Student: What is the target, and where does the binder sit on it?

Tutor: It is PadR, a PadR family transcriptional regulator from Sphingobacteriaceae. The site combines a helical surface with neighbouring strands and the loop between them. Every structure and binding outcome we discuss is computed rather than measured.

Student: Here is the target sequence: MEELLKNWQVQINKGFYPYIILKSLISRKQYGYSLIVSINDQMGLNVSEGTIYPILIRLNEIGLINSEWVERKSGIPRKYYELSENGMKTIEHMEFLIEGYVKQMKQIS

And here is the starting minibinder, of 87 residues: GKVTKQLDPDRELTIMWEELPNGIIDILILFTTIDANGEPKTFGQNVAAPLEDAQAKLQKFMRAHVKRVDPSVDVEKIDILTDFSQQ

Backbone model:
Amino acid sequence: MEELLKNWQVQINKGFYPYIILKSLISRKQYGYSLIVSINDQMGLNVSEGTIYPILIRLNEIGLINSEWVERKSGIPRKYYELSENGMKTIEHMEFLIEGYVKQMKQIS
Amino acid sequence: GKVTKQLDPDRELTIMWEELPNGIIDILILFTTIDANGEPKTFGQNVAAPLEDAQAKLQKFMRAHVKRVDPSVDVEKIDILTDFSQQ
């Protein structure tokens, strides 16, 4: 039973990473590393670049986030991500779905 | 740091990096290829990793980035080795 719940939680978390990424970009634009640090600190998680970067690429490809190269006086250029208008709307729809699922599942039986 | 590798006459990789204060290596992968109009275009991707993982992350992300930009490239033949510890 305890092993089932741990495995189930891992699968739930995987489904939430797109939502978590979008939510983390509400307050400010971020580059990839700072976003990963922010997510891990706020959520108590230990996600890696290998998990997050493919999702960032996909969210950018479907237009939910935008990216911009920022030149720096010292150091290498950084690619910053920010929510698009569609990304913000998608967060709202995701939150509606999450709330609805909880209500619907409590009605089973 | 910086290293450039010409893959063939039409394709070039440049890797740039810097060490951040916490021992993380911030890496920029720049891939230049010829577009449909015959003009060079450069595509970039950042990745950051601890020093002990930086070489493996560079190889993985560089190959994925090159394949995504130009599927015709045989990415399994591309190797870039750099000594990130020389920061």
């Amino acid at each position: 039973m305890e092993e089932l719940l741990k495995n189930w939680q891992v699968q739930i978390n995987k489904g939430f990473y797109p939502y978590i990424i979008l939510k983390s970009l509400i307050s400010r634009k971020q580059y990839g590393y700072s976003l990963i640090v922010s997510i891990n600190d706020q959520m108590g998680l230990n996600v890696s670049e290998g998990t997050i970067y493919p999702i960032l690429i996909r969210l950018n490809e479907i237009g939910l986030i935008n990216s911009e190269w920022v030149e720096r006086k010292s150091g290498i250029p950084r690619k910053y991500y920010e929510l698009s208008e569609n990304g913000m709307k998608t967060i709202e729809h995701m939150e509606f779905l999450i709330e609805g699922y909880v209500k619907q599942m409590k009605q089973i039986s | 740091g910086k290293v450039t590798k010409q893959l063939d006459p039409d394709r070039e990789l440049t890797i740039m990096w810097e060490e951040l204060p916490n021992g993380i290596i911030d890496i920029l992968i720049l891939f230049t290829t010829i577009d449909a109009n015959g003009e060079p275009k450069t595509f970039g991707q950042n990745v950051a990793a601890p020093l002990e993982d930086a070489q493996a992350k560079l190889q993985k992300f560089m190959r994925a980035h090159v394949k995504r930009v130009d599927p015709s490239v045989d990415v399994e033949k591309i190797d870039i080795l750099t000594d990130f510890s020389q920061q």

Each design mutates the best one so far, which I'll call the parent. Would A48V leave the binder binding any differently from the starting parent?

Tutor: Yes, it is predicted to bind more weakly. Binder A48, on strand 4, rests against target Y33. With valine, no reliable complex emerges, so there may be too little room for a branched side chain. The parent stays.

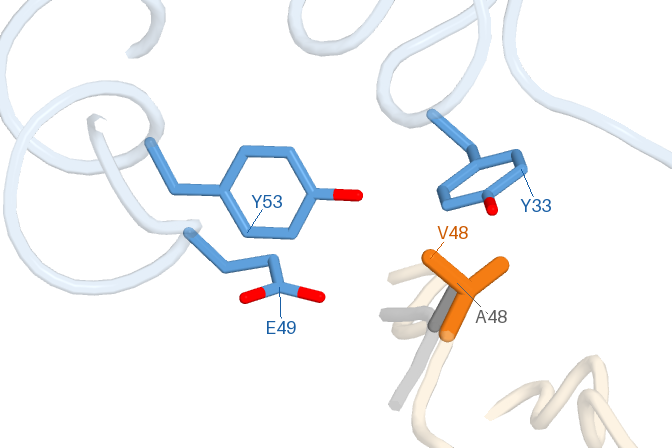
A48V near target Y33, E49 and Y53, with the old side chain gray, the new one orange and target residues blue. Only one of the repeated predictions is pictured each time, with dashes for its possible hydrogen bonds; only those that persist from model to model count as bonds in the text.

Student: If the parent acquires G44L, which way does binding move?

Tutor: Downward, in the prediction. Binder G44, also on strand 4, only grazes target W69 and K79. Leucine adds bulk and restricts the backbone, and the binder no longer finds a convincing placement. We keep glycine.

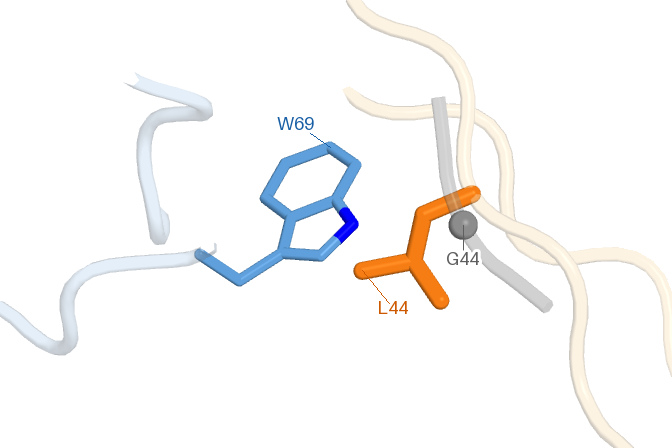
G44L beside target W69.

Student: A colleague thinks G44M binds more poorly than the parent. Do you agree?

Tutor: Yes, the prediction sides with your colleague. Methionine is more flexible than leucine, yet it too leaves the docking uncertain. Together they suggest that a large side chain is unwelcome so close to target W69. Glycine stays.

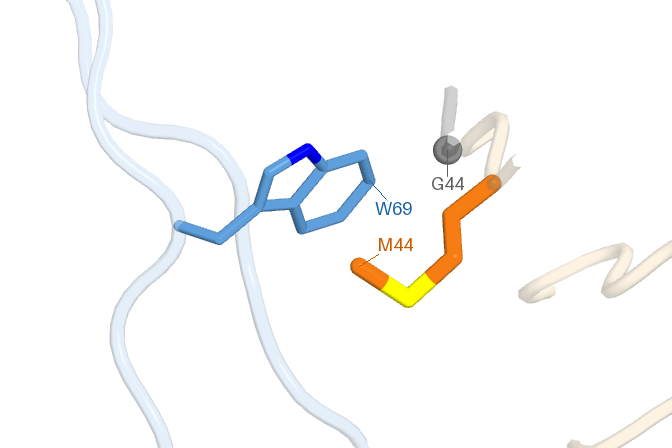
G44M beside target W69.

Student: What comes of combining E18N, I27Q and Q45A?

Tutor: Decline, as modelled. Binder E18, on strand 2, forms a salt bridge with target R72, lies against G75 and I76, and hydrogen-bonds to the I76 backbone. Binder I27 only brushes target I76, as Q45 does target Y53 and W69. The variant has no dependable pose and is dropped. Losing the charge is a plausible cause, but the three mutations cannot be separated.

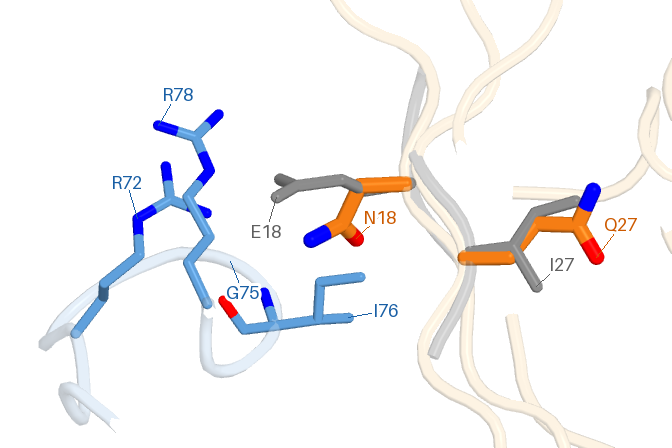
E18N and I27Q overlaid on the parent's pose, near target R72, G75, I76 and R78.

Student: Does V47R with F61Y favour or disfavour binding?

Tutor: The pair is predicted to favour it, and this design becomes the parent. On strand 4, arginine keeps valine's contact with target Y53 and adds packing and a salt bridge with target E49. On helix 1, binder F61 leans on target E49 and Y53, whereas tyrosine hydrogen-bonds to E49. The binder's A48 backbone also bonds to E49, while its K57 loses a salt bridge there and its L28 leaves target I76. Both new side chains suit a carboxylate, so neither gets sole credit.

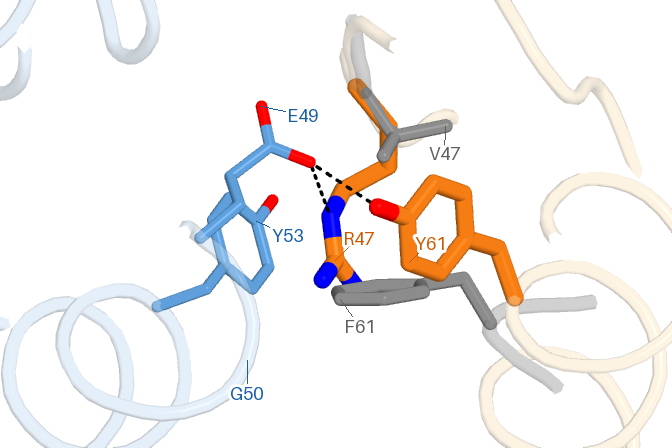
V47R and F61Y with target E49, G50 and Y53.

Student: Would N46E with R47K bind any differently from this parent?

Tutor: Yes, far more weakly by prediction, with no trustworthy pose, so both are discarded. Binder N46, on strand 4, packs against target W69 and R78 and hydrogen-bonds to the K79 backbone. Glutamate is longer and lacks the amide's hydrogen donor. Lysine keeps the charge of binder R47 but may meet target E49 less well. Either could be responsible.

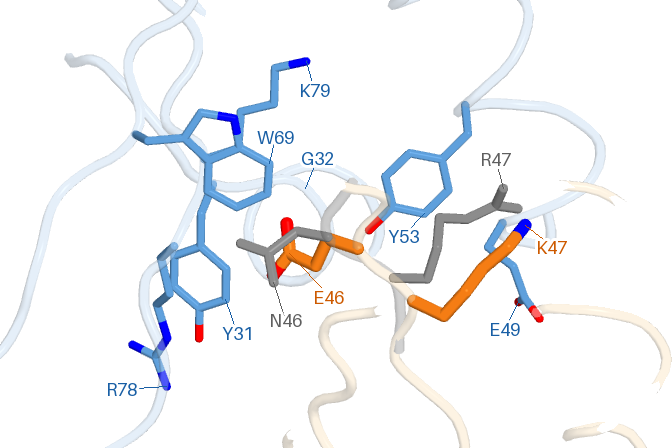
N46E and R47K among target residues including E49, Y53, W69, R78 and K79.

Student: Suppose the parent acquires E18K, L20D and Y61L. Where does binding go?

Tutor: Sharply downward, the prediction says, and no clear complex forms. Lysine reverses the charge facing target R72. Aspartate puts a charge where binder L20, on strand 2, lies against target Y33. Leucine removes the hydroxyl that bonds to target E49. Any of these could hurt, and none is kept.

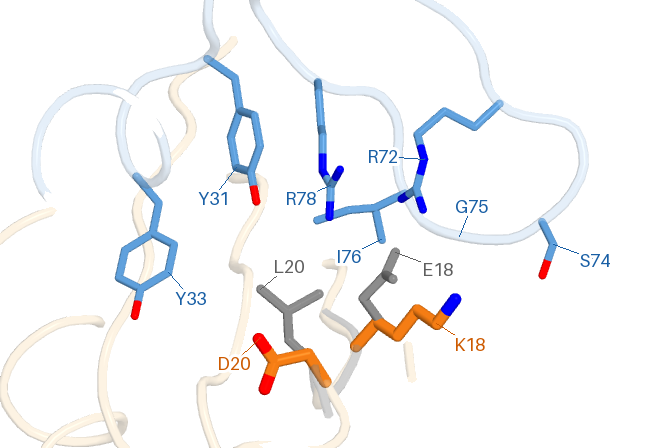
E18K and L20D overlaid on the parent's pose, near target Y33, R72, I76 and R78.

Student: My colleague expects Y61L alone to bind more poorly than the parent. Is that so?

Tutor: Yes, weaker binding is predicted. Leucine makes no lasting contact in place of tyrosine's hydrogen bond to target E49, and the return of binder K57's salt bridge to E49 apparently fails to compensate. Tyrosine stays. This design still docks, so the previous, larger loss probably involves E18K or L20D too.

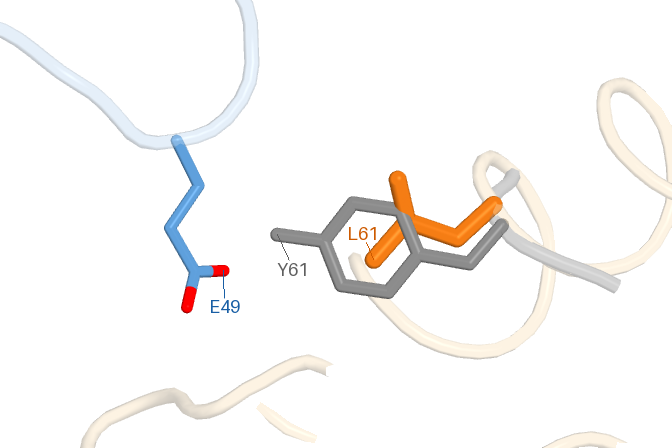
Y61L near target E49.

Student: Give me a verdict on the effect of L20F.

Tutor: Decline, and a steep predicted one. Leucine packs against target Y33, but with phenylalanine the binder has no credible placement. A rigid ring may simply not fit, so being hydrophobic seems insufficient here. We keep leucine.

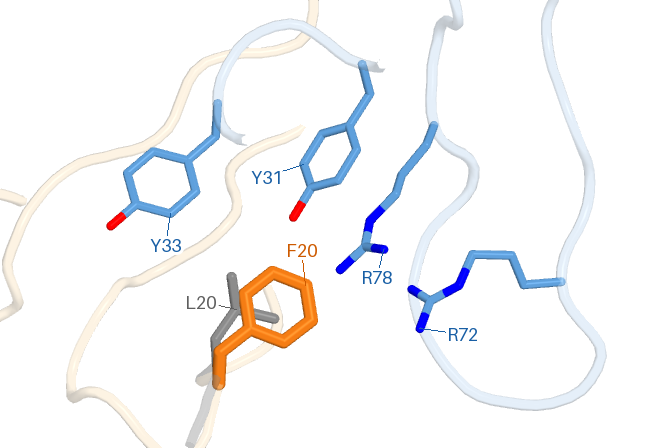
L20F overlaid on the parent's pose, near target Y31, Y33, R72 and R78.

Student: How about N46M, favourable or unfavourable?

Tutor: Strongly unfavourable in the prediction, which yields no firm pose. Methionine cannot reproduce the asparagine amide's hydrogen bonding to the target backbone around K79. Glutamate is also longer and lacks that donor, so I infer that this spot prefers a short amide. Asparagine stays.

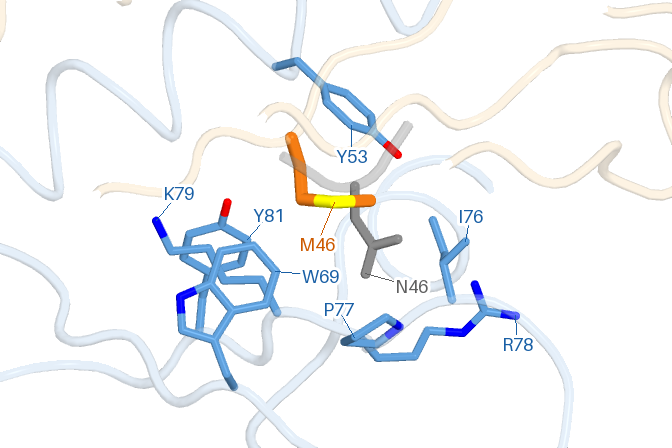
N46M among target residues including W69, P77, R78 and K79.

Student: Would M16V change binding relative to the parent?

Tutor: Yes, it is expected to weaken it. At this strand 2 position, both methionine and valine touch target I76, so the contacts don't explain the loss. The parent is unchanged.

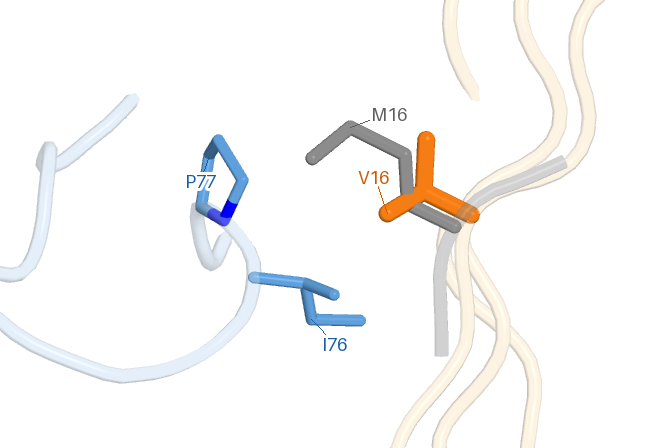
M16V beside target I76 and P77.

Student: If the parent takes on L28A, which direction does binding move?

Tutor: Upward, as modelled, making this the new parent. Binder L28, on strand 3, touches target W69 and P77, and alanine retains only W69. However, binder E18 gains a salt bridge with target R78, and the binder's G44 backbone gains a hydrogen bond to target K79. The smaller side chain may let the sheet settle closer.

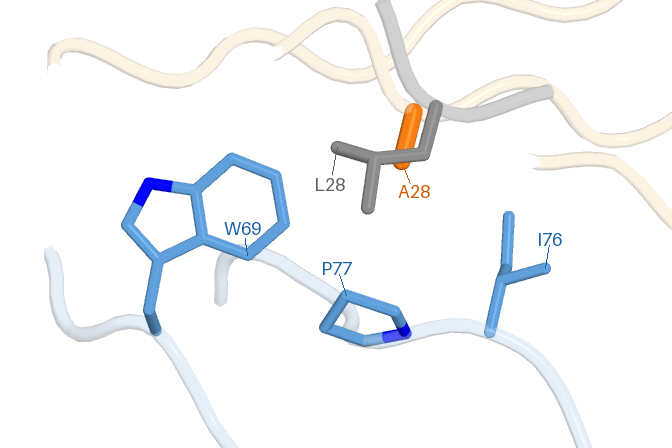
L28A with target W69, I76 and P77.

Student: Is my colleague right that D26E binds more poorly than this parent?

Tutor: No, it is predicted to bind more strongly, and it is carried forward. On strand 3, glutamate preserves aspartate's salt bridge with target R78 and contact with I76, and adds packing against Y31 and R78. Elsewhere, binder Q45 meets target I57 and binder R68 pairs with target E61, though binder N46 loses a backbone hydrogen bond to target Y53. The extra methylene probably gives the same charge a better reach.

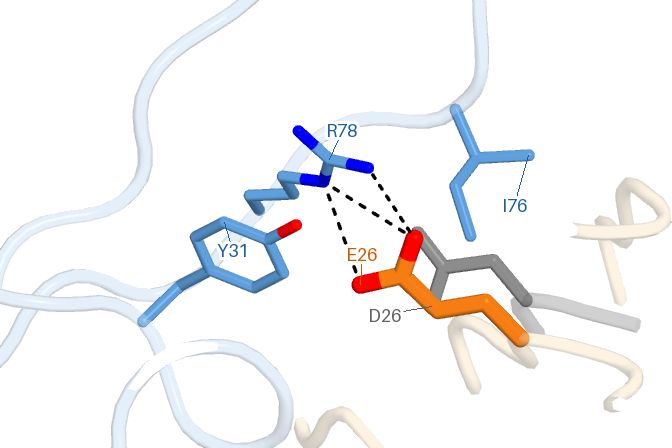
D26E with target Y31, I76 and R78.

Student: What is the verdict on M16F?

Tutor: Decline, by prediction, so methionine stays. Phenylalanine covers target I76 and P77, just as methionine now does. Binder R47 and A48 gain contacts with target E49, but binder A28 loses target I76, Q45 loses target I57, and R68 loses its bridge to target E61. The ring may shift the whole binder slightly.

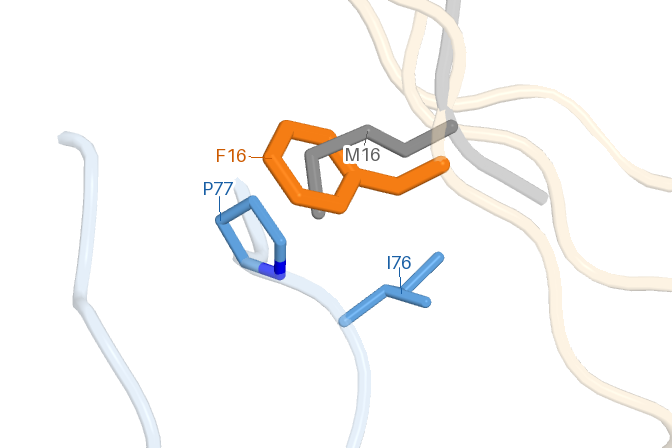
M16F beside target I76 and P77.

Student: Does L30V with R68A help or hinder binding?

Tutor: Neither: predicted binding is comparable, and the parent stands. On strand 3, valine only skims target W69, where leucine packs. On helix 1, alanine gives up arginine's contacts with target I57 and E61. Binder A28 and Q45 also lose packing, while R47 and A48 gain contacts with target E49. The lost contacts may be dispensable, or the gains may offset them.

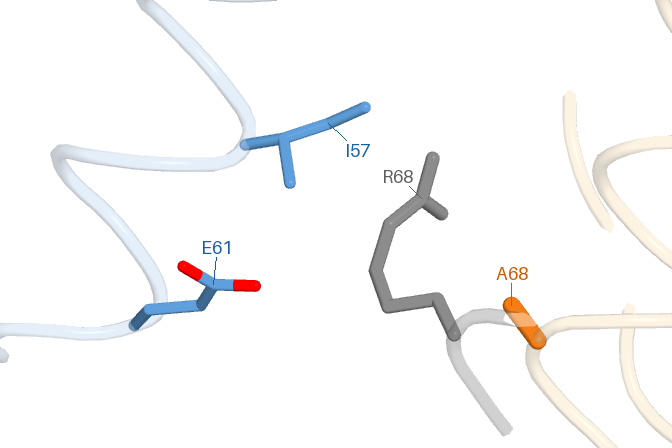
R68A near target I57 and E61.

Student: Would M16Y, I24R and L30K together bind any differently from the parent?

Tutor: Yes, more strongly in the prediction, and all three are kept. Tyrosine holds the contacts with target I76 and P77. On strand 3, R24 trades isoleucine's packing on target Y33 for a salt bridge with E49, and K30 trades leucine's packing on target W69 for one with E71. Binder P21 and N22 now meet target Y33, and A48 meets target E49. Binder E18 loses its bonds to target R72 and the I76 backbone, and E26 loses packing on target R78. The new charge pairs plausibly help, but no mutation is isolated.

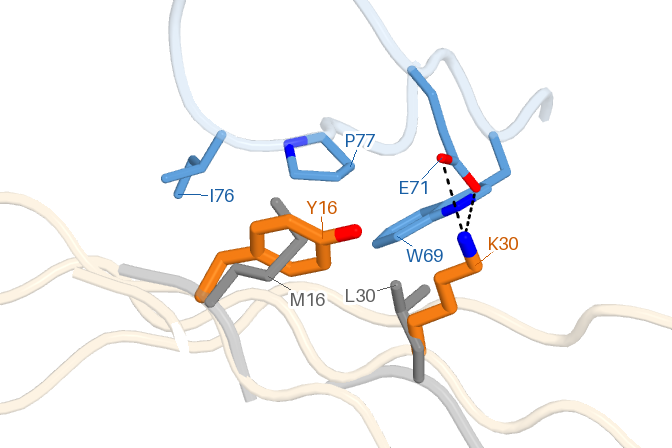
M16Y and L30K with target W69, E71, I76 and P77.

Student: Which design is best overall?

Tutor: That one, carrying M16Y, I24R, D26E, L28A, L30K, V47R and F61Y. Its interface is confidently modelled, and its predicted binding is far better than the start's.

Its sequence is: GKVTKQLDPDRELTIYWEELPNGRIEIAIKFTTIDANGEPKTFGQNRAAPLEDAQAKLQKYMRAHVKRVDPSVDVEKIDILTDFSQQ

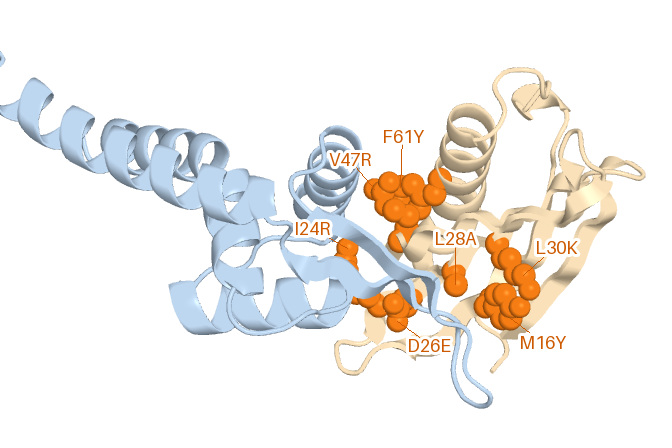
The final complex, with the target pale blue, the binder pale orange and side chains that differ from the start as orange spheres.

Student: So what does this target want from a binder?

Tutor: The predictions favour matched charges: binder E18 and E26 facing target R78, R24 facing target E49, and K30 facing target E71, though the last two are supported only in combination. They favour a snug strand 4, with G44 and N46 hydrogen-bonding to the target around K79, R47 against target Y53, and a small A48.

For packing, they favour binder L20 on target Y33, and a small A28 beside target I76 and P77, which binder Y16 also covers. Tyrosine is preferred to leucine at binder position 61, although it makes no steady contact in the final complex. Binder R68's salt bridge appears less essential.

The predictions argue against added bulk at binder positions 20, 44 and 48, replacing N46, and valine or phenylalanine at 16. Removing the charge at 18 also looks risky, though it is only seen alongside other mutations.